# Recognizing a mixed charged and nonpolar surface on a DUF2442 protein

A site that mixes nonpolar side chains with charged ones poses a double problem: a binder must shield the first kind from water without leaving the second buried and unpaired. The DUF2442 domain-containing protein from the PVC group presented such a site to a nanobody, with leucine, isoleucine and phenylalanine lying among lysines, aspartates and exposed backbone.

Target sequence, possibly one domain of the protein: METKGLKIVACKALPNYHIWIRFDDGLEGEVDLNHLVGKGIFEAWNSIDFFNDVQIDPRSDTVAWGDDIDLDAYVPRQKIEAKKKPNC

Starting nanobody: QVQLQESGGGLVQPGGSLRLSCIASGRSDSFEERGWFRQVPGKERTFVSGIDLDDDWPYYVNSVKGRFTISRDRAKNTVYLQMNSLKPEDTAVYYCAAESYKRPEYYWGQGTQVTVSS

Predicted starting complex, target first:
């Protein structure tokens, strides 16, 4: 209830370890996840079928893979907002 | 040589809270992520939560999402795990972990016991 503008309502996997997400206030964009690939528990993404099966966790309104990887929504929102700023 | 030192474990009632800390010392100049694992006797060490140090991106196993929060203090080289709404099934030895780009395996702390007694 405290997460206004941080609820992810749609997602899909994209090529090259990107995802697209849309937030409950309408903000949407692509997020590059390549910097996580191969680190620790993200070795699971070496299976592209597993990576492509990204889902929204209905308990937290975040992107998740299986039972083991549930990413915080604040960081990807900041990344999308940063891409829209003219002074990057 | 890198050393990780956990603190903050203890005995707590169901519904209670604990905050774990993990201080890194030594030559820790290239950690890519820090995190927490837990282990019940007779079982494998299992993932709890991590934070990517490039962008401070927290991530969690689904069973703790919403109850546990990982964070870090860059100045103190310390990672925290705030554990709220604790359940008896959270009882375990909690280990902090770090992964370095220079080494493919985790660095581990000594472990701290968390007991949630009904």
């Amino acid at each position: 209830m405290e997460t206004k503008g941080l609820k992810i309502v749609a997602c899909k996997a994209l090529p090259n370890y990107h995802i697209w997400i849309r937030f409950d206030d309408g903000l949407e964009g692509e997020v590059d996840l390549n910097h996580l690939v191969g680190k620790g528990i993200f070795e699971a993404w070496n299976s592209i079928d597993f990576f492509n099966d990204v889902q929204i966790d209905p308990r937290s309104d975040t992107v998740a893979w299986g039972d083991d990887i549930d990413l915080d929504a604040y960081v990807p929102r900041q990344k999308i907002e940063a891409k829209k700023k003219p002074n990057c | 040589q890198v050393q990780l030192q956990e603190s903050g474990g203890g005995l707590v009632q169901p519904g209670g809270s604990l905050r774990l800390s993990c201080i890194a010392s030594g030559r820790s100049d290239s950690f890519e992520e820090r995190g927490w694992f837990r282990q019940v006797p007779g079982k494998e060490r299992t993932f709890v939560s991590g934070i990517d140090l490039d962008d401070d991106w927290p991530y969690y196993v689904n069973s703790v999402k919403g109850r546990f929060t990982i964070s870090r203090d860059r100045a103190k080289n310390t990672v925290y795990l705030q554990m709220n709404s604790l359940k008896p099934e959270d009882t375990a030895v909690y280990y902090c972990a770090a992964e370095s780009y220079k080494r493919p395996e985790y660095y581990w702390g000594q472990g701290t016991q968390v007991t949630v007694s009904s």

Numbering runs sequentially along each chain and follows no antibody scheme. All structures and outcomes here were computed, with the predicted interface assessed in place of any measurement. Each trial edited the current lead, initially the starting nanobody, and was compared with it.

## CDR2 and the neighboring edge of CDR1

The first trial, Asp54Lys/Tyr59Trp, changed two CDR2 residues. Binder Asp54 had formed a salt bridge with target Lys39, while Tyr59 had rested against target Ile41, Phe42 and Leu71. The modelled interface deteriorated sharply, and no reliable binding arrangement emerged. Repulsion between lysines or crowding by the larger ring could have been responsible, but the paired edits could not be separated.

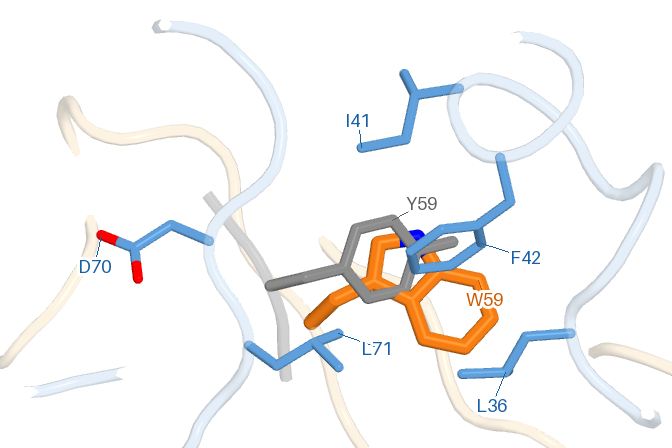
Tyr59Trp is shown with the old side chain in gray, the new one in orange, and target Leu36, Ile41, Phe42, Asp70 and Leu71 in blue. In every panel, a dashed line is a polar contact in that particular model; a bond that most other predictions lack is treated as absent in the text.

Glu33Asn replaced a CDR1 glutamate that touched target Lys39 without forming a salt bridge. The modelled interface improved, and this variant became the current lead. Asn33 only grazed the lysine. Since binder Glu32, Asp52 and Asp54 already paired with that charge, a shorter, neutral neighbor may have eased crowding among the acids.

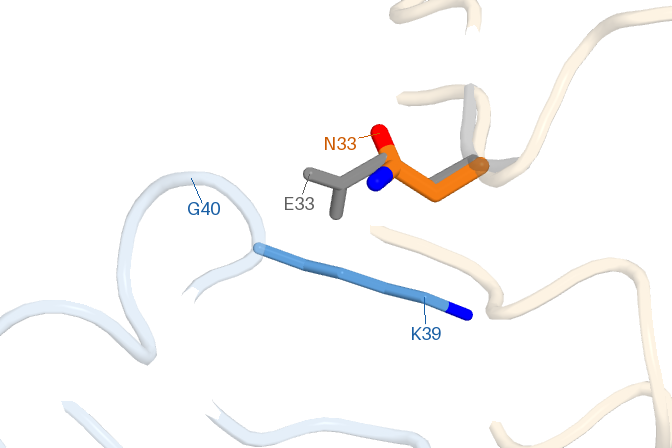
Glu33Asn is shown beside target Lys39 and Gly40.

Tyr59Leu put a branched aliphatic group in place of the ring that met target Ile41, Phe42 and Leu71. A large deterioration of the modelled interface followed, leaving the binder's placement uncertain. Leucine is nonpolar, but it probably lacked the reach and flat face that tyrosine offered this patch.

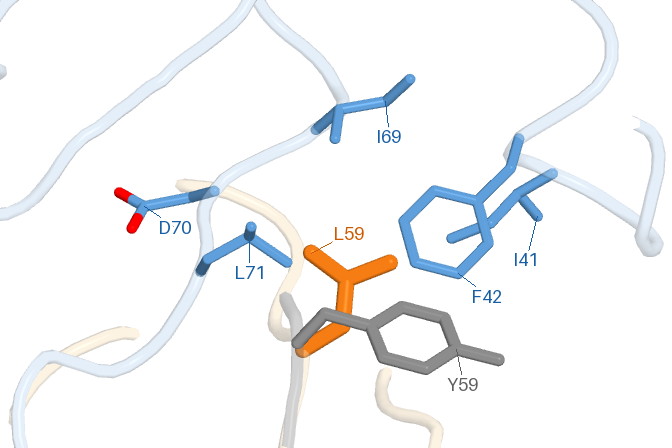
Tyr59Leu is shown with target Ile41, Phe42, Ile69, Asp70 and Leu71.

Pro58Ile altered the adjacent CDR2 residue, which lay against target Asp72 and shared a backbone hydrogen bond with it. The modelled interface deteriorated. Isoleucine kept the hydrogen bond but lost the close packing. Proline restricts backbone rotation, so its ring may have helped hold this segment in a suitable shape.

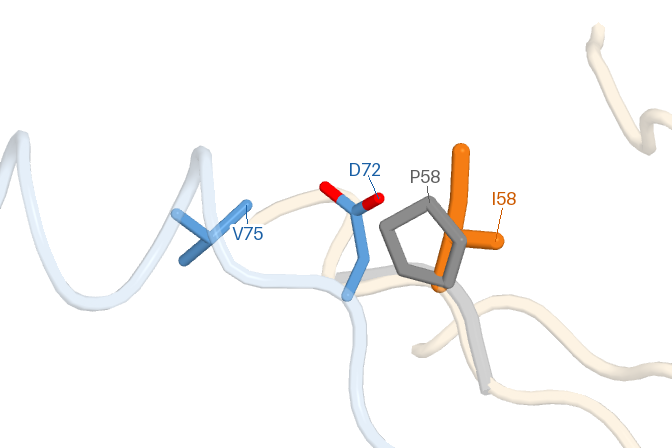
Pro58Ile is shown near target Asp72 and Val75.

Pro58Ile/Tyr59Leu combined those edits, changing the contacts with both target Asp72 and the nonpolar patch. Relative to the current lead, the modelled interface deteriorated. Ile58 retained proline's contacts, while Leu59 met target Phe42, Ile69 and Leu71 but no longer Ile41. Framework Asn62 gained hydrogen bonds to target Asp57 and Asp68, whereas binder Asp55 lost its bond to target His35 and binder Trp57 lost contact with target Asp72. This suggested a shift across the site, though it did not explain why the pair fared less badly than Tyr59Leu alone.

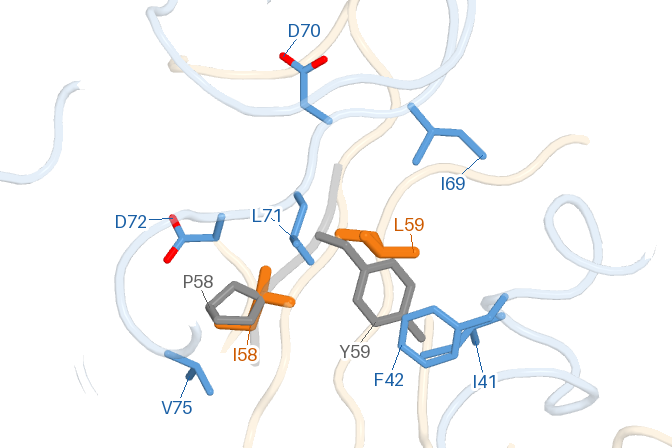
Pro58Ile/Tyr59Leu is shown with target Ile41, Phe42, Ile69, Leu71 and Asp72.

## The contacts around target Lys79, Lys39 and Asp72

Asp55Lys reversed the charge of a CDR2 residue that had a hydrogen bond to target His35 and a salt bridge to target Lys79. The modelled interface deteriorated severely, with no dependable placement of the nanobody. Loss of the ion pair was a likely cause, perhaps compounded by repulsion between the lysines.

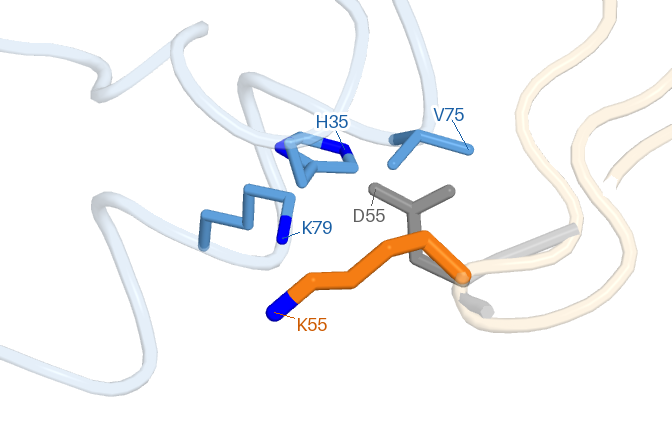
Asp55Lys is laid onto the earlier design's pose, beside target His35, Val75 and Lys79.

In CDR1, Glu32Trp exchanged an acid that lay along target Lys39 and paired with its charge for a large aromatic group. The modelled interface deteriorated. Tryptophan touched target Lys39 and Gly40, but binder Asp52 and Asp54 also lost their salt bridges to the lysine. The ring apparently disturbed a charge network worth more than the surface it covered.

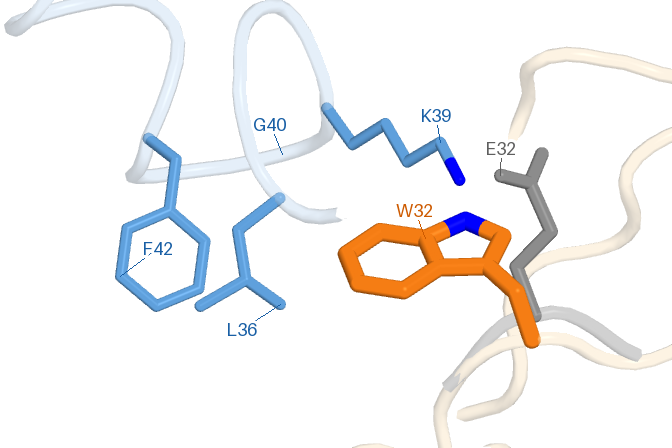
Glu32Trp is shown with target Leu36, Lys39, Gly40 and Phe42.

Asn33Tyr enlarged the binder residue that had only brushed target Lys39. The result was a steep deterioration of the modelled interface, and new contacts could not be assigned with confidence. There may have been too little room for an aromatic ring beside the lysine and its partners.

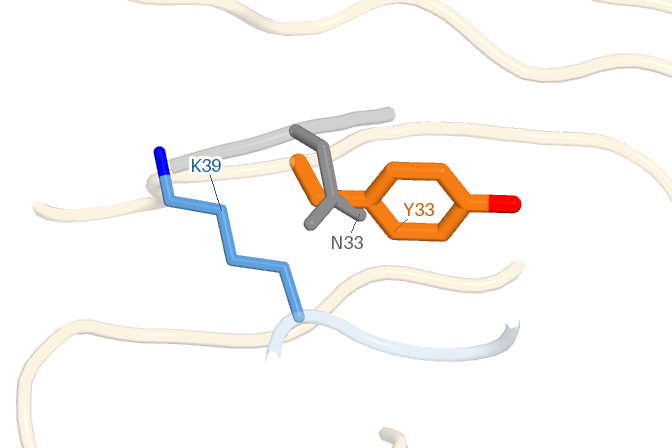
Asn33Tyr is shown next to target Lys39.

Pro58Thr placed a small polar side chain where proline had met target Asp72. The modelled interface deteriorated here too, and only the backbone hydrogen bond remained at this position. Because threonine and isoleucine differ in polarity, their shared lack of the ring, or their branching near the backbone, seemed the likelier explanation.

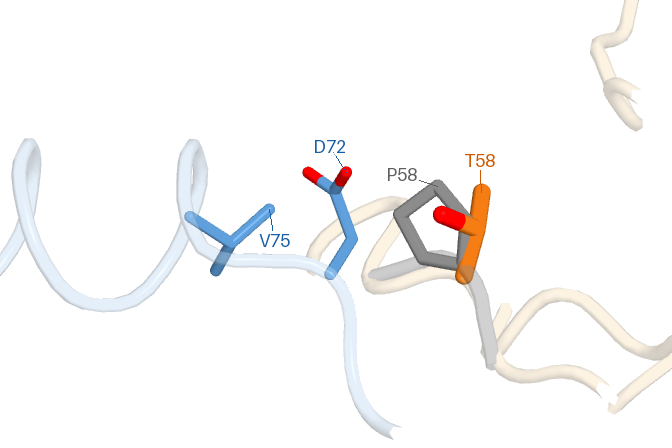
Pro58Thr is shown near target Asp72 and Val75.

Asp55Asn neutralized the binder's partner for target His35 and Lys79 while nearly preserving its shape. The modelled interface deteriorated greatly, and no convincing complex was predicted. An amide can form hydrogen bonds but cannot form a salt bridge. Together with Asp55Lys, this pointed to a need for the negative charge itself.

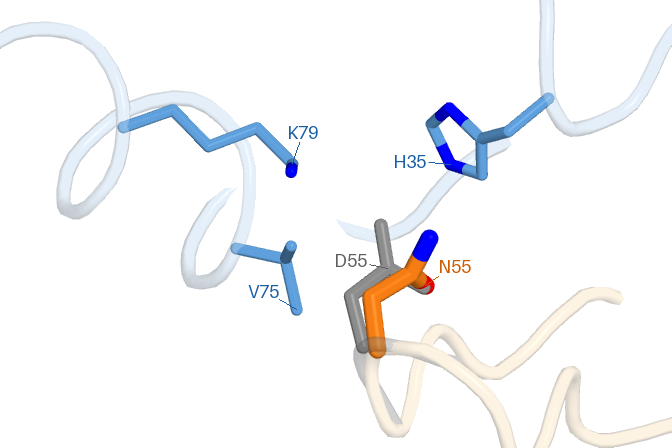
Asp55Asn is shown with target His35, Val75 and Lys79.

Asn33His introduced an imidazole ring where asparagine had made glancing contact with target Lys39. The modelled interface deteriorated. Histidine pressed against target Lys39 and Phe42, while the salt bridges from binder Asp52 and Asp54 disappeared. As with Glu32Trp, added local contact seemed to come at the expense of neighboring ion pairs.

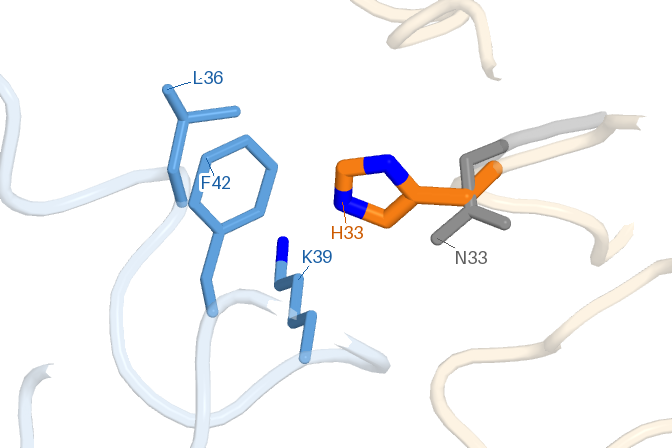
Asn33His is shown among target Leu36, Lys39 and Phe42.

Asp54Gly/Tyr59Leu removed a carboxylate paired with target Lys39 and replaced the ring facing target Ile41, Phe42 and Leu71. The modelled interface deteriorated heavily, leaving no trustworthy arrangement to inspect. Tyr59Leu had done much the same alone, so the effect of glycine remained unknown.

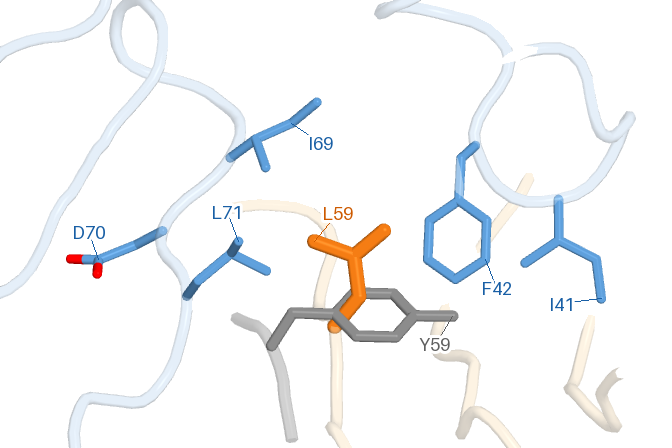
The Tyr59Leu edit of this pair is shown with target Ile41, Phe42, Ile69, Asp70 and Leu71.

## CDR3 and the rim near target Lys39 and Gly40

Asn33Thr/Tyr101Lys changed both the light CDR1 contact with target Lys39 and a CDR3 residue that had no persistent target contact. The modelled interface improved, and both edits were carried into the current lead. Thr33 settled against the lysine, while Lys101 still had no regular partner. Threonine may have supplied contact without the bulk of a ring, but an indirect contribution from Lys101 was also possible, and neither edit could be credited alone.

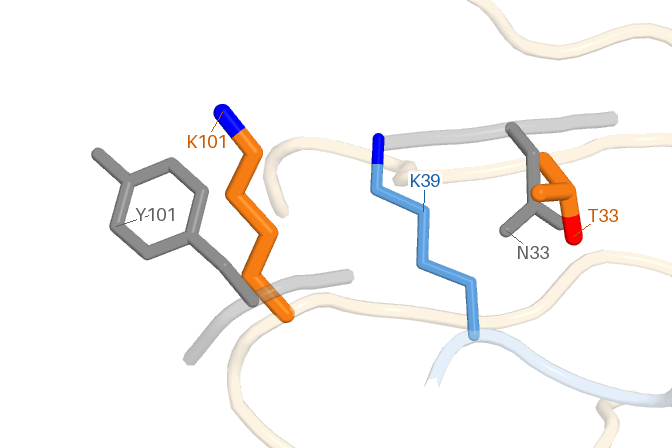
Asn33Thr/Tyr101Lys is shown with target Lys39.

Tyr59Leu/Glu99Asn joined the edit at the nonpolar patch to one in CDR3. Binder Glu99 had touched target Lys39 and hydrogen-bonded to the backbone of Gly40, while lying near the like charge of target Glu43. The modelled interface deteriorated sharply, and the binder could not be placed reliably. Any relief of repulsion was probably outweighed by the loss of tyrosine, although the effect of Asn99 was not isolated.

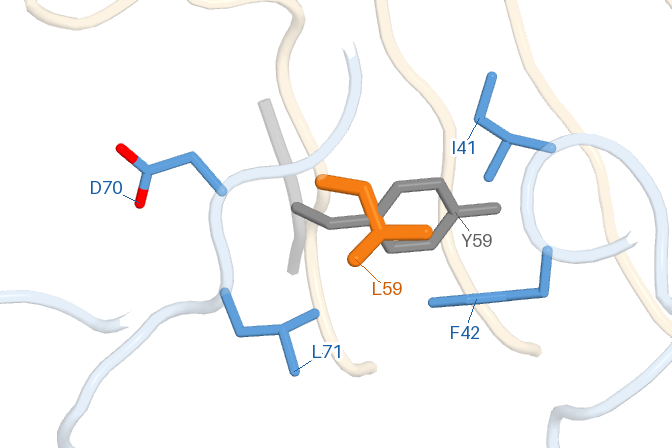
The Tyr59Leu edit is shown facing target Ile41, Phe42, Asp70 and Leu71.

Glu105Met substituted a nonpolar side chain for a CDR3 acid with no lasting target contact. The modelled interface was essentially unchanged, and the edit was not kept. Methionine also found no steady partner, consistent with a position outside the contact surface.

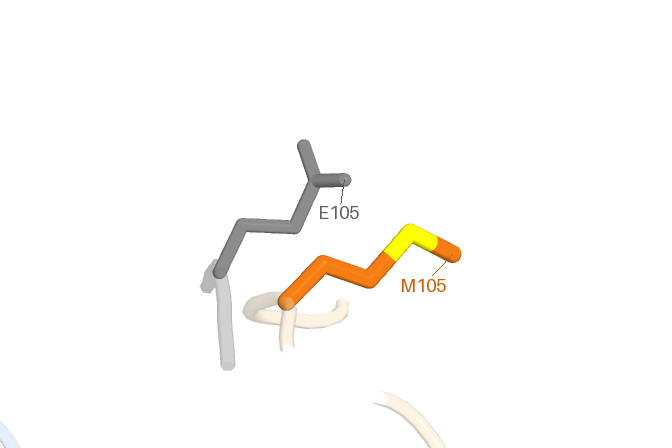
Glu105Met is shown with no target residue close enough to draw.

Tyr106Gln replaced a CDR3 ring that skimmed target Gly40 and Ile41. The modelled interface improved, making this variant the current lead. Glutamine made no sustained target contact, so no new bond at this position explained the gain. Removing a marginal ring may have let the nearby surfaces settle together.

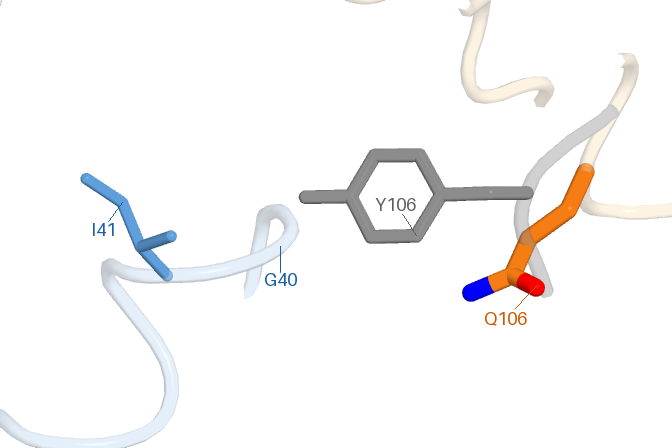
Tyr106Gln is shown near target Gly40 and Ile41.

## CDR2 along target Leu71 and Asp72

Pro58Ile was then applied to this lead, in which proline still lay against target Asp72 and bonded to its backbone. The modelled interface deteriorated by a wide margin. Isoleucine preserved both interactions this time, so the contacts did not explain the loss. A role for proline in shaping the backbone remained the inference that fitted all its replacements.

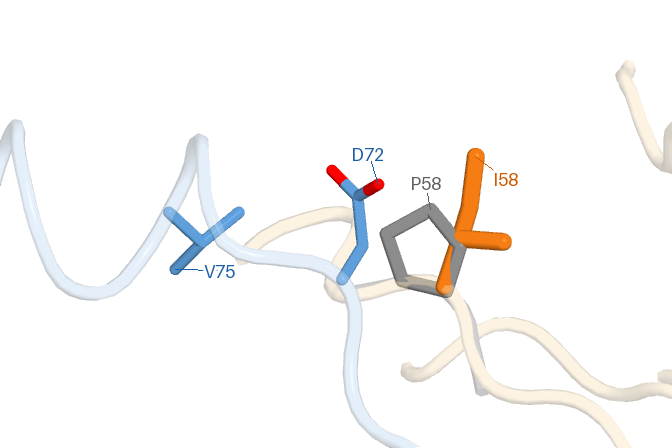
Pro58Ile is shown beside target Asp72 and Val75.

Tyr59Leu was also repeated in this background, where tyrosine still covered target Ile41, Phe42 and Leu71. Again the modelled interface deteriorated severely, with no credible binding geometry. The edits in CDR1 and CDR3 had apparently not reduced the dependence on tyrosine.

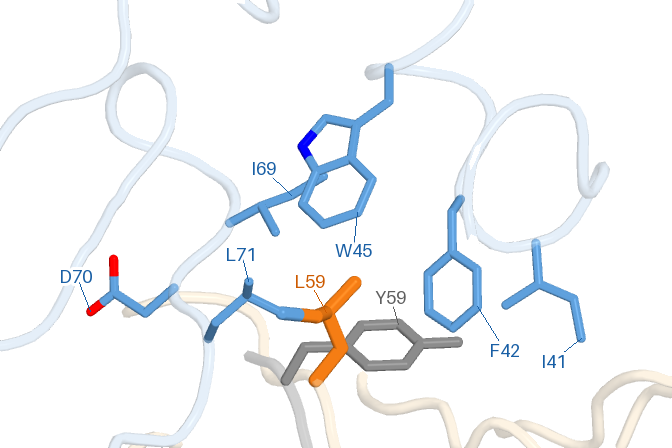
Tyr59Leu is shown with target Ile41, Phe42, Trp45, Ile69, Asp70 and Leu71.

## The interface as a whole

The best design carried Glu33Thr/Tyr101Lys/Tyr106Gln relative to the start. Its modelled interface had improved greatly, although the prediction was only moderately confident.

Final nanobody: QVQLQESGGGLVQPGGSLRLSCIASGRSDSFETRGWFRQVPGKERTFVSGIDLDDDWPYYVNSVKGRFTISRDRAKNTVYLQMNSLKPEDTAVYYCAAESKKRPEQYWGQGTQVTVSS

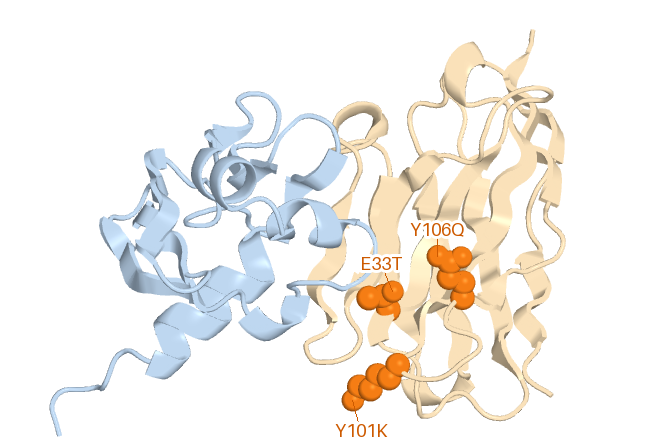
The final complex is shown with the target in pale blue, the binder in pale orange, and side chains that differ from the start as orange spheres.

The predictions favored an interface carried by CDR2. Binder Trp57 lay across a broad target surface that included Val31, Leu33, Leu36, Leu71 and Val75. Framework Phe47 covered target Ile41, while binder Tyr60, Asn62 and Lys65 made polar contacts with target Asp67, Asp70 and their surroundings. None of these binder residues was edited, so their importance was inferred from contacts alone.

Among the edited positions, the predictions favored proline at binder position 58, tyrosine at 59 against the nonpolar patch, and a negative charge at 55 facing target His35 and Lys79. Around target Lys39, they favored intact salt bridges from binder Asp52 and Asp54, with a small, neutral residue at 33. Glutamate was preferred to tryptophan at 32, even though its own salt bridge was absent from the final model.

The changes to avoid were rings at binder positions 32 and 33, loss of charge at 55, and branched replacements for Pro58 or Tyr59. Predicted gains came from adjusting CDR1 and CDR3 at the rim while leaving CDR2 intact.